# Building a minibinder around a phenylalanine in a viral HEPN protein

A phenylalanine juts from a helix in the middle of this binding site, with an isoleucine one turn away and charged residues around the rim. The target is a HEPN domain-containing protein from an unclassified Marseillevirus, possibly just one domain of it, and the binder is a helical protein of 83 residues. Every structure and effect on binding here is a prediction model's educated guess, not a measurement.

The target sequence: MSEEFLKAAENVQKILDALRHRKENYEKDIPQKEASKMFELSIALNVAKKFLLEHKVKETTFTLMKYNVTAQNINSLVEKEKRPQVSRNYKELSDWLISRNFS

The starting binder: MDLLERLEELLKKADDGEADVIDPAIFQIRKAGDDEEERARIAREMLKLLREQGGGVFPIFRELATALEEFLDDYDRRRRRRR

Predicted starting complex, target first:
Amino acid sequence: MSEEFLKAAENVQKILDALRHRKENYEKDIPQKEASKMFELSIALNVAKKFLLEHKVKETTFTLMKYNVTAQNINSLVEKEKRPQVSRNYKELSDWLISRNFS
Amino acid sequence: MDLLERLEELLKKADDGEADVIDPAIFQIRKAGDDEEERARIAREMLKLLREQGGGVFPIFRELATALEEFLDDYDRRRRRRR
Repeated sequence: MSEEFLKAAENVQKILDALRHRKENYEKDIPQKEASKMFELSIALNVAKKFLLEHKVKETTFTLMKYNVTAQNINSLVEKEKRPQVSRNYKELSDWLISRNFS
Repeated sequence: MDLLERLEELLKKADDGEADVIDPAIFQIRKAGDDEEERARIAREMLKLLREQGGGVFPIFRELATALEEFLDDYDRRRRRRR
């Protein structure tokens, strides 16, 4: 049980890492609107991670849905080479959340 | 203390997850440079997002919101006194 929540939280953290990696390598090339969206997604992902560590599945799912945290929105902001990893992390998280909500 | 300096102090005490929020905030303010009107516009947007996504329930997000609020209060007060 706890291991599953830690794995889900790790998937969220890897998405956050991809967003941070974009900033660290291309800081001067990031437009203001993209920086604002990164800020928005980072808040939502950080809140979701905290709910996962507290074992709050419904709150995690609600947070992701309410703030439109989707693979497409994340991948619009990360580097091309990170997108396959982000998509895998998001799919694993999403599939796990679905299974937990219907168990 | 200048807004950017205050945000950098918050970053020093942030854990990795919290830093993922503070770093983009610093980045946005830094890109505005010395344009206080643009800093104020950005700060208002950040504050709206912080209030919508957690209401300041996380300690570090509350400190970030407070820094933004105080900057905006000072900016708005100075703007009203301009002649």

A script picks the mutations, and each variant is built from and compared with the incumbent, the best design so far. Mutations are always in the binder, and the residues they touch belong to the target.

## The target's Phe39 and its surroundings

The first variant changes methionine 46 to tyrosine. The methionine, in the binder's third helix, rests on the target's central Phe39. Would this be a stronger or a weaker candidate for binding? Weaker, the prediction suggests, and no reliable binding arrangement emerges. A flexible methionine can mold itself to an aromatic ring, whereas a rigid tyrosine may not fit.

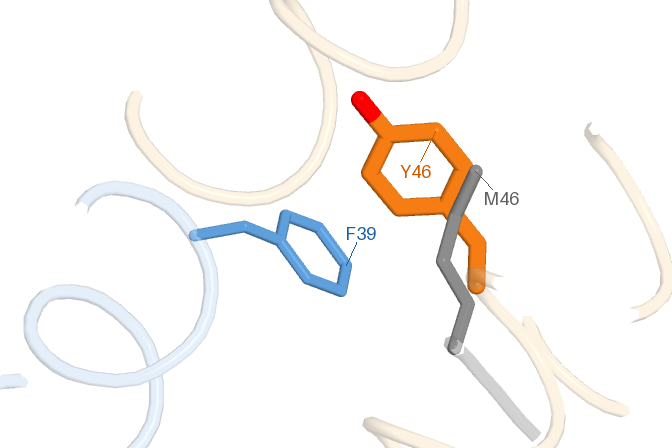
Methionine 46 to tyrosine beside Phe39, with the old side chain in gray, the new one in orange and target residues in blue. Each close-up shows one of several predicted models, with close polar atoms joined by dashes; the discussion ignores those that don't recur across predictions.

Three mutations come together in the second helix: glycine 17 to alanine, phenylalanine 27 to arginine and glutamine 28 to methionine. The glycine's backbone hydrogen-bonds to Asn46, the phenylalanine lies against Lys23, Glu27, Ile30 and Ala35, and the glutamine touches Ala35 and Ser36. How well does this variant bind? Less well than before, by prediction, and its placement is uncertain. Putting a charge on the nonpolar Ile30 and Ala35 could be costly, though no mutation is tested alone.

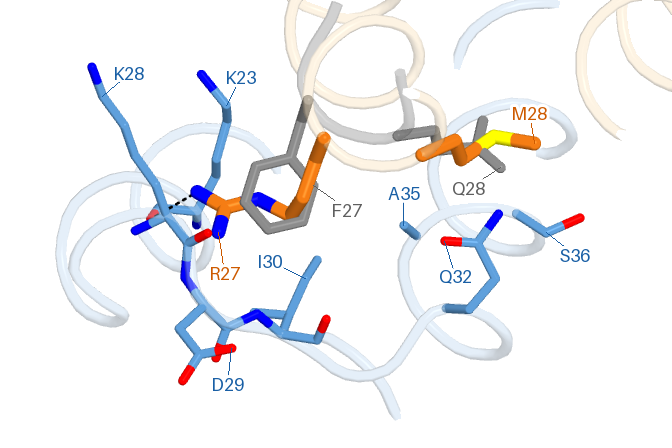
Phenylalanine 27 to arginine and glutamine 28 to methionine, with the target's Lys23, Ile30, Ala35 and Ser36.

Alanine 19 only grazes the target's Arg20. Is changing alanine 19 to arginine likely to harm binding? No, it is predicted to be neutral. The arginine finds no lasting partner, presumably because it points into solvent. Other contacts shuffle a little, and the starting design remains the incumbent.

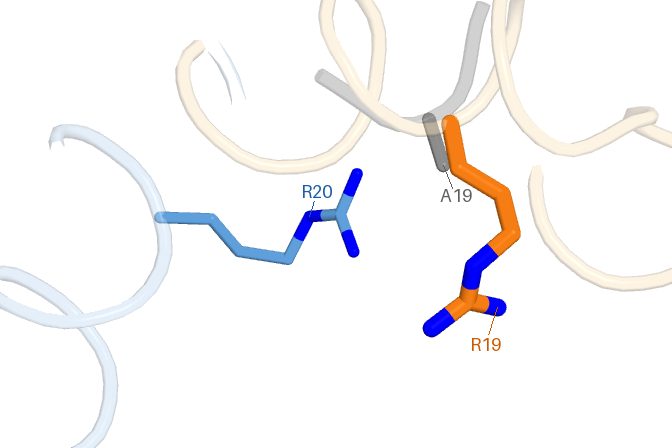
Alanine 19 to arginine near the target's Arg20.

## The stretch from Gln13 to Lys23

The binder's Asp20 hydrogen-bonds to Gln13, touches Leu16 and forms a salt bridge with the target's Arg20, while sitting near the like-charged Asp17. Its backbone bonds to Ser42. Does changing aspartate 20 to arginine make a stronger or a weaker candidate? Far stronger, according to the model, and this becomes the incumbent.

The arginine lies along Leu16 and Asp17 and hydrogen-bonds to their backbones and that of Leu19, while the Ser42 bond survives. The target's Arg22 now pairs with the binder's Glu8 and Asp23. Relieving repulsion with Asp17 and supplying donors to the target's backbone probably outweigh the lost salt bridge.

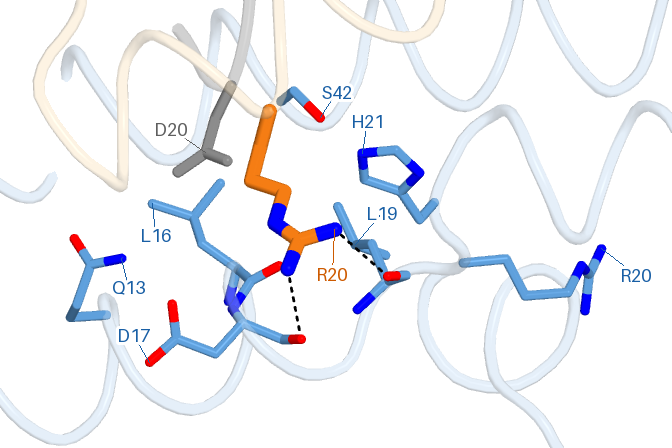
Aspartate 20 to arginine among the target's Gln13, Leu16, Asp17, Leu19 and Arg20.

Next come aspartate 23 to glutamate, alanine 25 to leucine and glutamate 45 to proline. The aspartate pairs with Arg22, the alanine sits against Phe39, and the glutamate just brushes Ser36. How well does the binder do afterward? Its predicted binding is far poorer, with no dependable placement. Proline may disrupt the binder's third helix and leucine may crowd Phe39, but their effects cannot be separated.

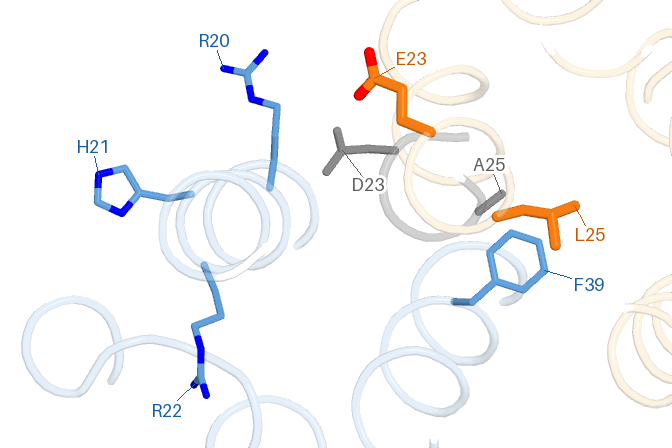
Aspartate 23 to glutamate and alanine 25 to leucine, with the target's Arg22 and Phe39.

## The patch formed by Phe39, Ser42 and Ile43

The binder's Val21 nestles against Phe39, Ser42 and Ile43. Is changing valine 21 to glutamine likely to be harmful? Yes, the predicted harm is large, and the model cannot settle on a complex. A longer, polar side chain probably suits this snug, mostly nonpolar spot badly.

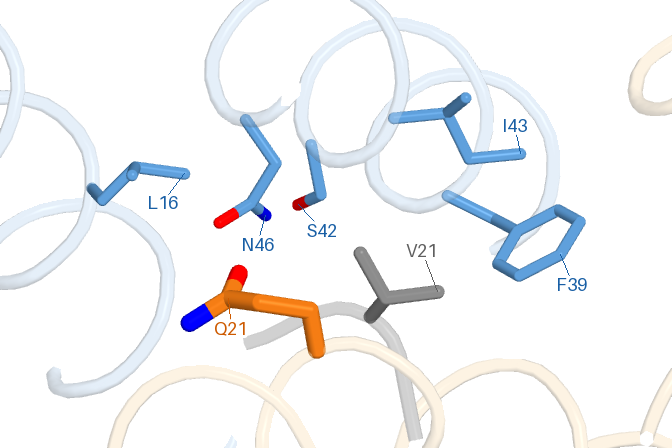
Valine 21 to glutamine beside the target's Phe39, Ser42, Ile43 and Asn46.

Another variant changes that same valine 21 to methionine. Is it a stronger or a weaker candidate? Much weaker, the model suggests. The methionine touches Asn46 instead of the valine's partners, and the binder's Gly17 and Glu18 lose their backbone bonds to that asparagine. Being nonpolar is apparently not enough, and size and shape seem to matter too.

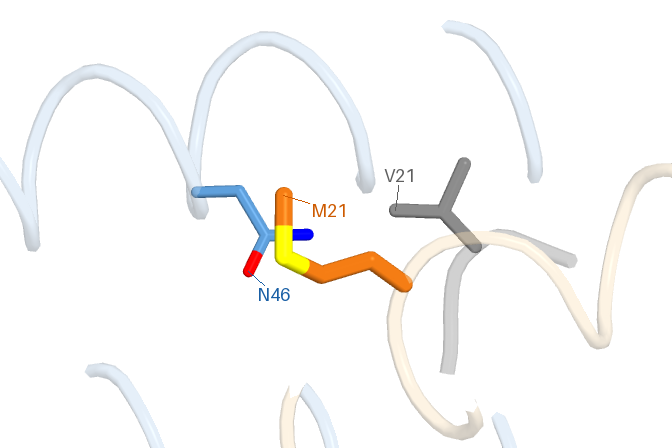
Valine 21 to methionine near the target's Asn46, with the old binder laid onto the new pose.

Now valine 21 to phenylalanine joins phenylalanine 27 to threonine and isoleucine 42 to arginine. The valine occupies the same patch, the original phenylalanine touches Arg22, Asn25, Tyr26, Ile30 and Ala35, and the isoleucine meets Gln32. How well does this one bind? Far less well, the prediction says, and no convincing complex forms. Crowding at position 21 would fit the methionine result, though losing the ring at 27 could also contribute.

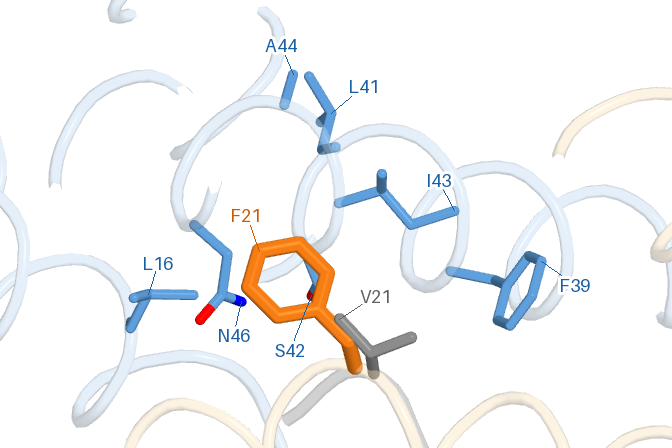
Valine 21 to phenylalanine, laid onto the earlier design's pose, with the target's Phe39, Ser42, Ile43 and Asn46.

## The flanks, from Arg22 to Tyr67

This variant changes aspartate 23 to methionine, glutamine 53 to leucine and valine 57 to lysine. The aspartate pairs with Arg22, and the valine, in a loop, leans on Lys50. The glutamine hydrogen-bonds to the backbone of Glu40 and touches Ile43 and Tyr67. Are these mutations likely to hurt binding? Yes, severely in the prediction, which leaves the binder without a clear position. Lost polar bonds and a new lysine facing Lys50 are both plausible causes.

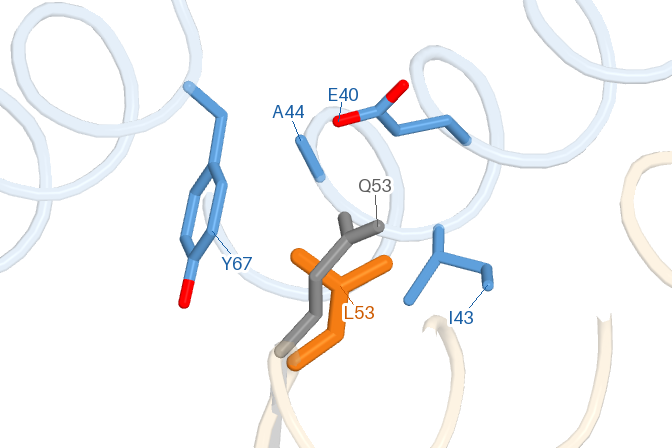
Glutamine 53 to leucine, laid onto the earlier design's pose, with the target's Glu40, Ile43, Ala44 and Tyr67.

Glycine 17 to leucine arrives with alanine 25 to methionine and glutamate 52 to glutamine. The glycine and glutamate bond through their backbones to Asn46 and Tyr67 respectively, and the alanine touches Phe39. Is the result a stronger or a weaker candidate? Far weaker, as modelled, with no trustworthy arrangement. Bulk at positions 17 and 25 may hold the helix away from the target.

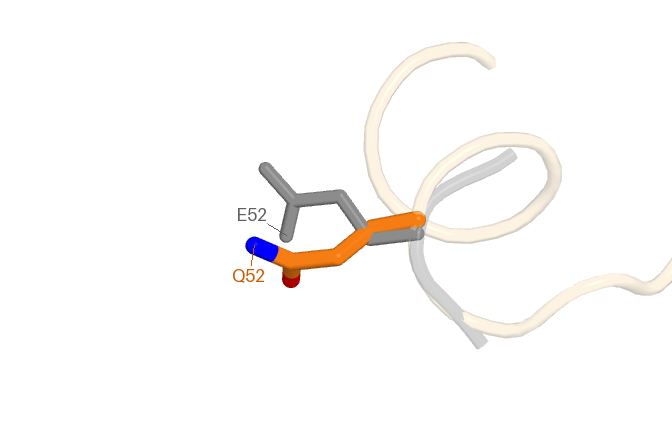
Glutamate 52 to glutamine, laid onto the earlier design's pose, with no target residue near enough to draw.

Next are glutamate 8 to phenylalanine, glutamate 18 to aspartate and leucine 49 to valine. The binder's Glu8 forms a salt bridge with Arg22, its Glu18 backbone bonds to Asn46, and its Leu49 covers Phe39 and Glu40. How well does the binder fare? Predicted binding falls sharply, and the docking is uncertain. Valine may be too short to reach Phe39, but the salt bridge is removed at the same time.

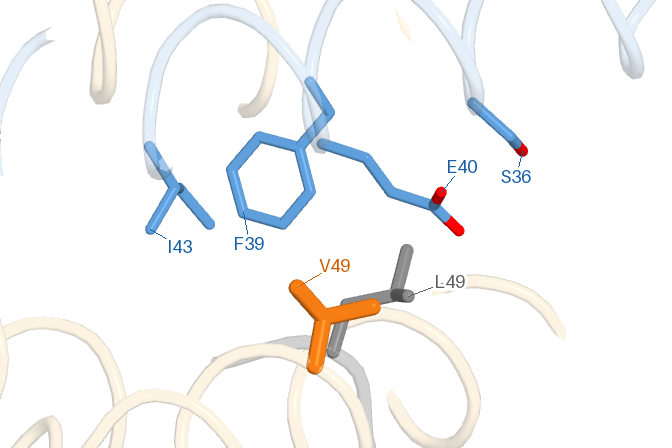
Leucine 49 to valine beside the target's Ser36, Phe39, Glu40 and Ile43.

## Along the binder's second helix

This variant combines arginine 20 to asparagine, glutamine 28 to methionine and glutamine 53 to glutamate. The arginine bonds to the backbone of Leu16, Asp17 and Leu19. The binder's Gln28 touches Gln32, Ala35 and Ser36, and its Gln53 touches Glu40, Ile43 and Tyr67. Is the combination likely to be harmful? Yes, the model expects weaker binding.

Of those backbone bonds, the asparagine keeps the one to Leu16, while the methionine reaches Phe39. The glutamate leaves Glu40 and Ile43 and pairs with Lys66, and the salt bridges to Arg22 disappear. Repulsion from Glu40 may be part of the cost.

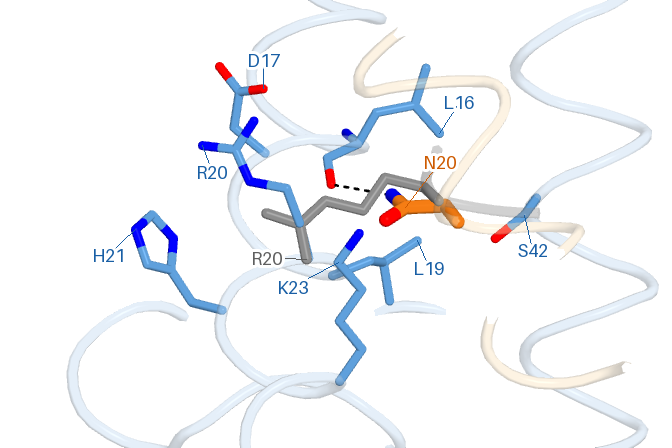
Arginine 20 to asparagine among the target's Leu16, Asp17, Leu19 and Arg20.

Then arginine 20 to lysine comes with valine 21 to glycine and leucine 50 to isoleucine. The arginine holds the backbone around Leu16, while the valine and leucine both touch Phe39 and Ile43. Is this a stronger or a weaker candidate? Much weaker, by prediction. The lysine forms a salt bridge with Asp17 but drops the arginine's bonds to the target backbone. The glycine scarcely meets the target, and the isoleucine keeps Phe39 but loses Ile43. Thinner nonpolar packing is a likely contributor.

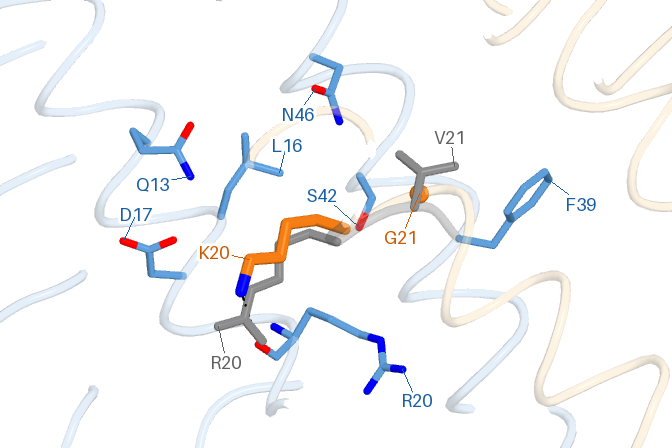
Arginine 20 to lysine and valine 21 to glycine, with the target's Leu16, Asp17, Phe39 and Ser42.

The binder's Arg20 lies directly against the target's Asp17. After changing arginine 20 to glutamate, how well does it bind? Far less well, the model predicts, and it cannot place the binder with confidence. Like the original aspartate, glutamate presumably repels Asp17, and its side chain cannot donate hydrogen bonds to backbone carbonyls.

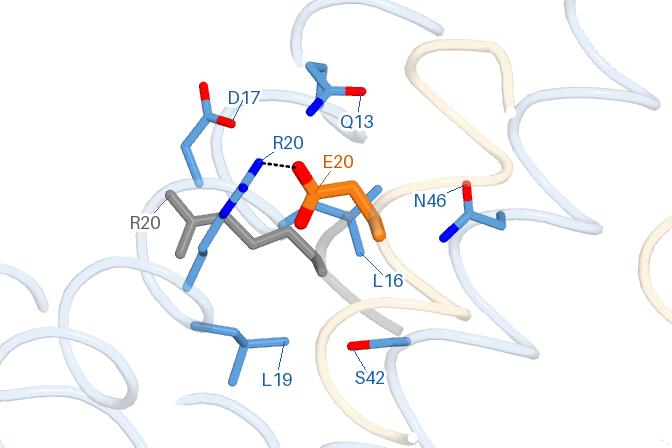
Arginine 20 to glutamate near the target's Gln13, Leu16, Asp17 and Arg20.

Consider valine 21 to tryptophan, glutamine 28 to methionine and lysine 31 to phenylalanine. The valine sits against Phe39, Ser42 and Ile43, the glutamine hydrogen-bonds to Gln32, and the lysine bonds to Asp29 and the backbone of Ile30. Are these likely to be harmful? Yes, the computed loss is large, and no credible complex appears. Tryptophan probably overfills the valine's space, although the lysine's lost bonds may matter too.

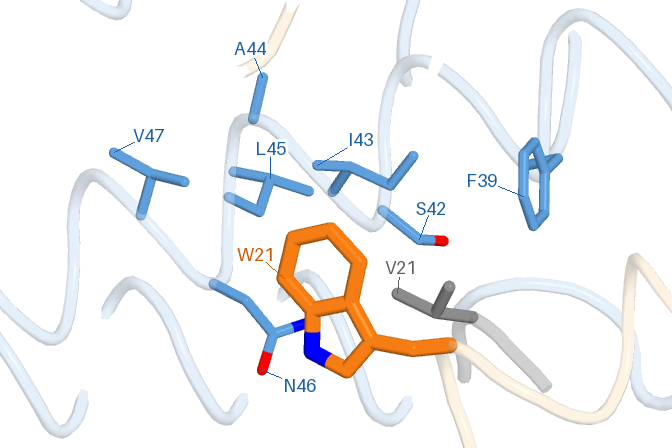
Valine 21 to tryptophan, laid onto the earlier design's pose, with the target's Phe39, Ser42, Ile43 and Asn46.

Another variant changes arginine 20 to threonine, proline 24 to isoleucine and glutamine 28 to methionine. The arginine bonds to the backbone around Leu16, the proline touches Met38 and Phe39, and the glutamine meets Gln32, Ala35 and Ser36. Is it a stronger or a weaker candidate? Stronger, the prediction suggests, and it becomes the incumbent.

The threonine keeps a hydrogen bond to the Leu16 backbone and rests against Leu16 and the target's Arg20. The isoleucine takes over the proline's contacts, and the methionine extends to Phe39. The binder's Asp23 trades Arg22 for the target's Arg20 and Lys23, and the backbones of its Asp16 and Gly17 bond to Gln13. Fuller coverage of Phe39 and a helix freed of proline may explain the gain. No single mutation can take the credit, however, and the same methionine also appears in losing variants.

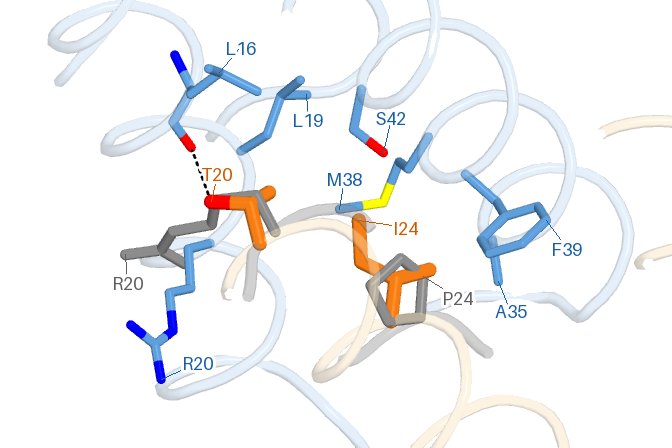
Arginine 20 to threonine and proline 24 to isoleucine, with the target's Leu16, Arg20, Met38 and Phe39.

## What this target wants

That last variant is the best overall, with a confidently modelled interface and far better predicted binding than the start. It differs from the starting binder at Thr20, Ile24 and Met28.

Its sequence: MDLLERLEELLKKADDGEATVIDIAIFMIRKAGDDEEERARIAREMLKLLREQGGGVFPIFRELATALEEFLDDYDRRRRRRR

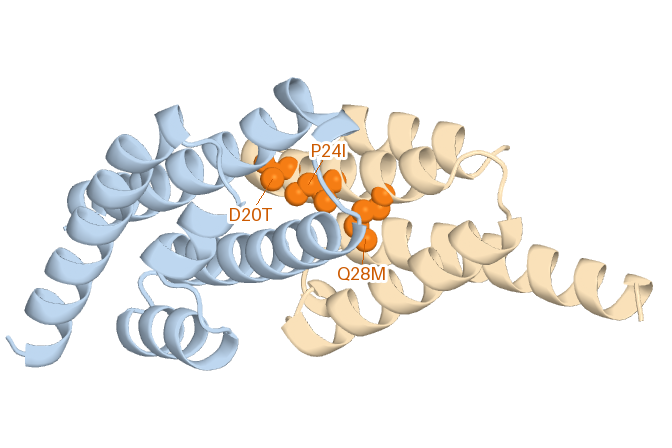
The final complex, with the target in pale blue, the binder in pale orange and side chains that differ from the start as orange spheres.

The predictions favor a fitted nonpolar surface around the target's Phe39 and Ile43, supplied by the binder's Val21, Ile24, Ala25, Met28, Met46, Leu49, Leu50 and Leu64. Position 21 appears to need a compact side chain like valine, since every replacement tried is part of a much poorer design. Methionine is preferred to tyrosine at 46.

At binder position 20, the predictions favor a side chain that can donate a hydrogen bond to the target's Leu16 backbone and carries no negative charge near its Asp17. Arginine helps on its own, and threonine works in combination, though the asparagine variant shows that this bond is no guarantee.

Around the rim, the best design keeps its Phe27 against Ile30 and Ala35, its Asp23 beside the target's basic residues, and its Gln53 against Glu40 and Tyr67. Its Gly17 and Ala25 stay small. The evidence for these is softer, because they are only ever mutated in groups. The clearest things to avoid, as modelled, are an acid at binder position 20, a long side chain at 21 and a tyrosine at 46.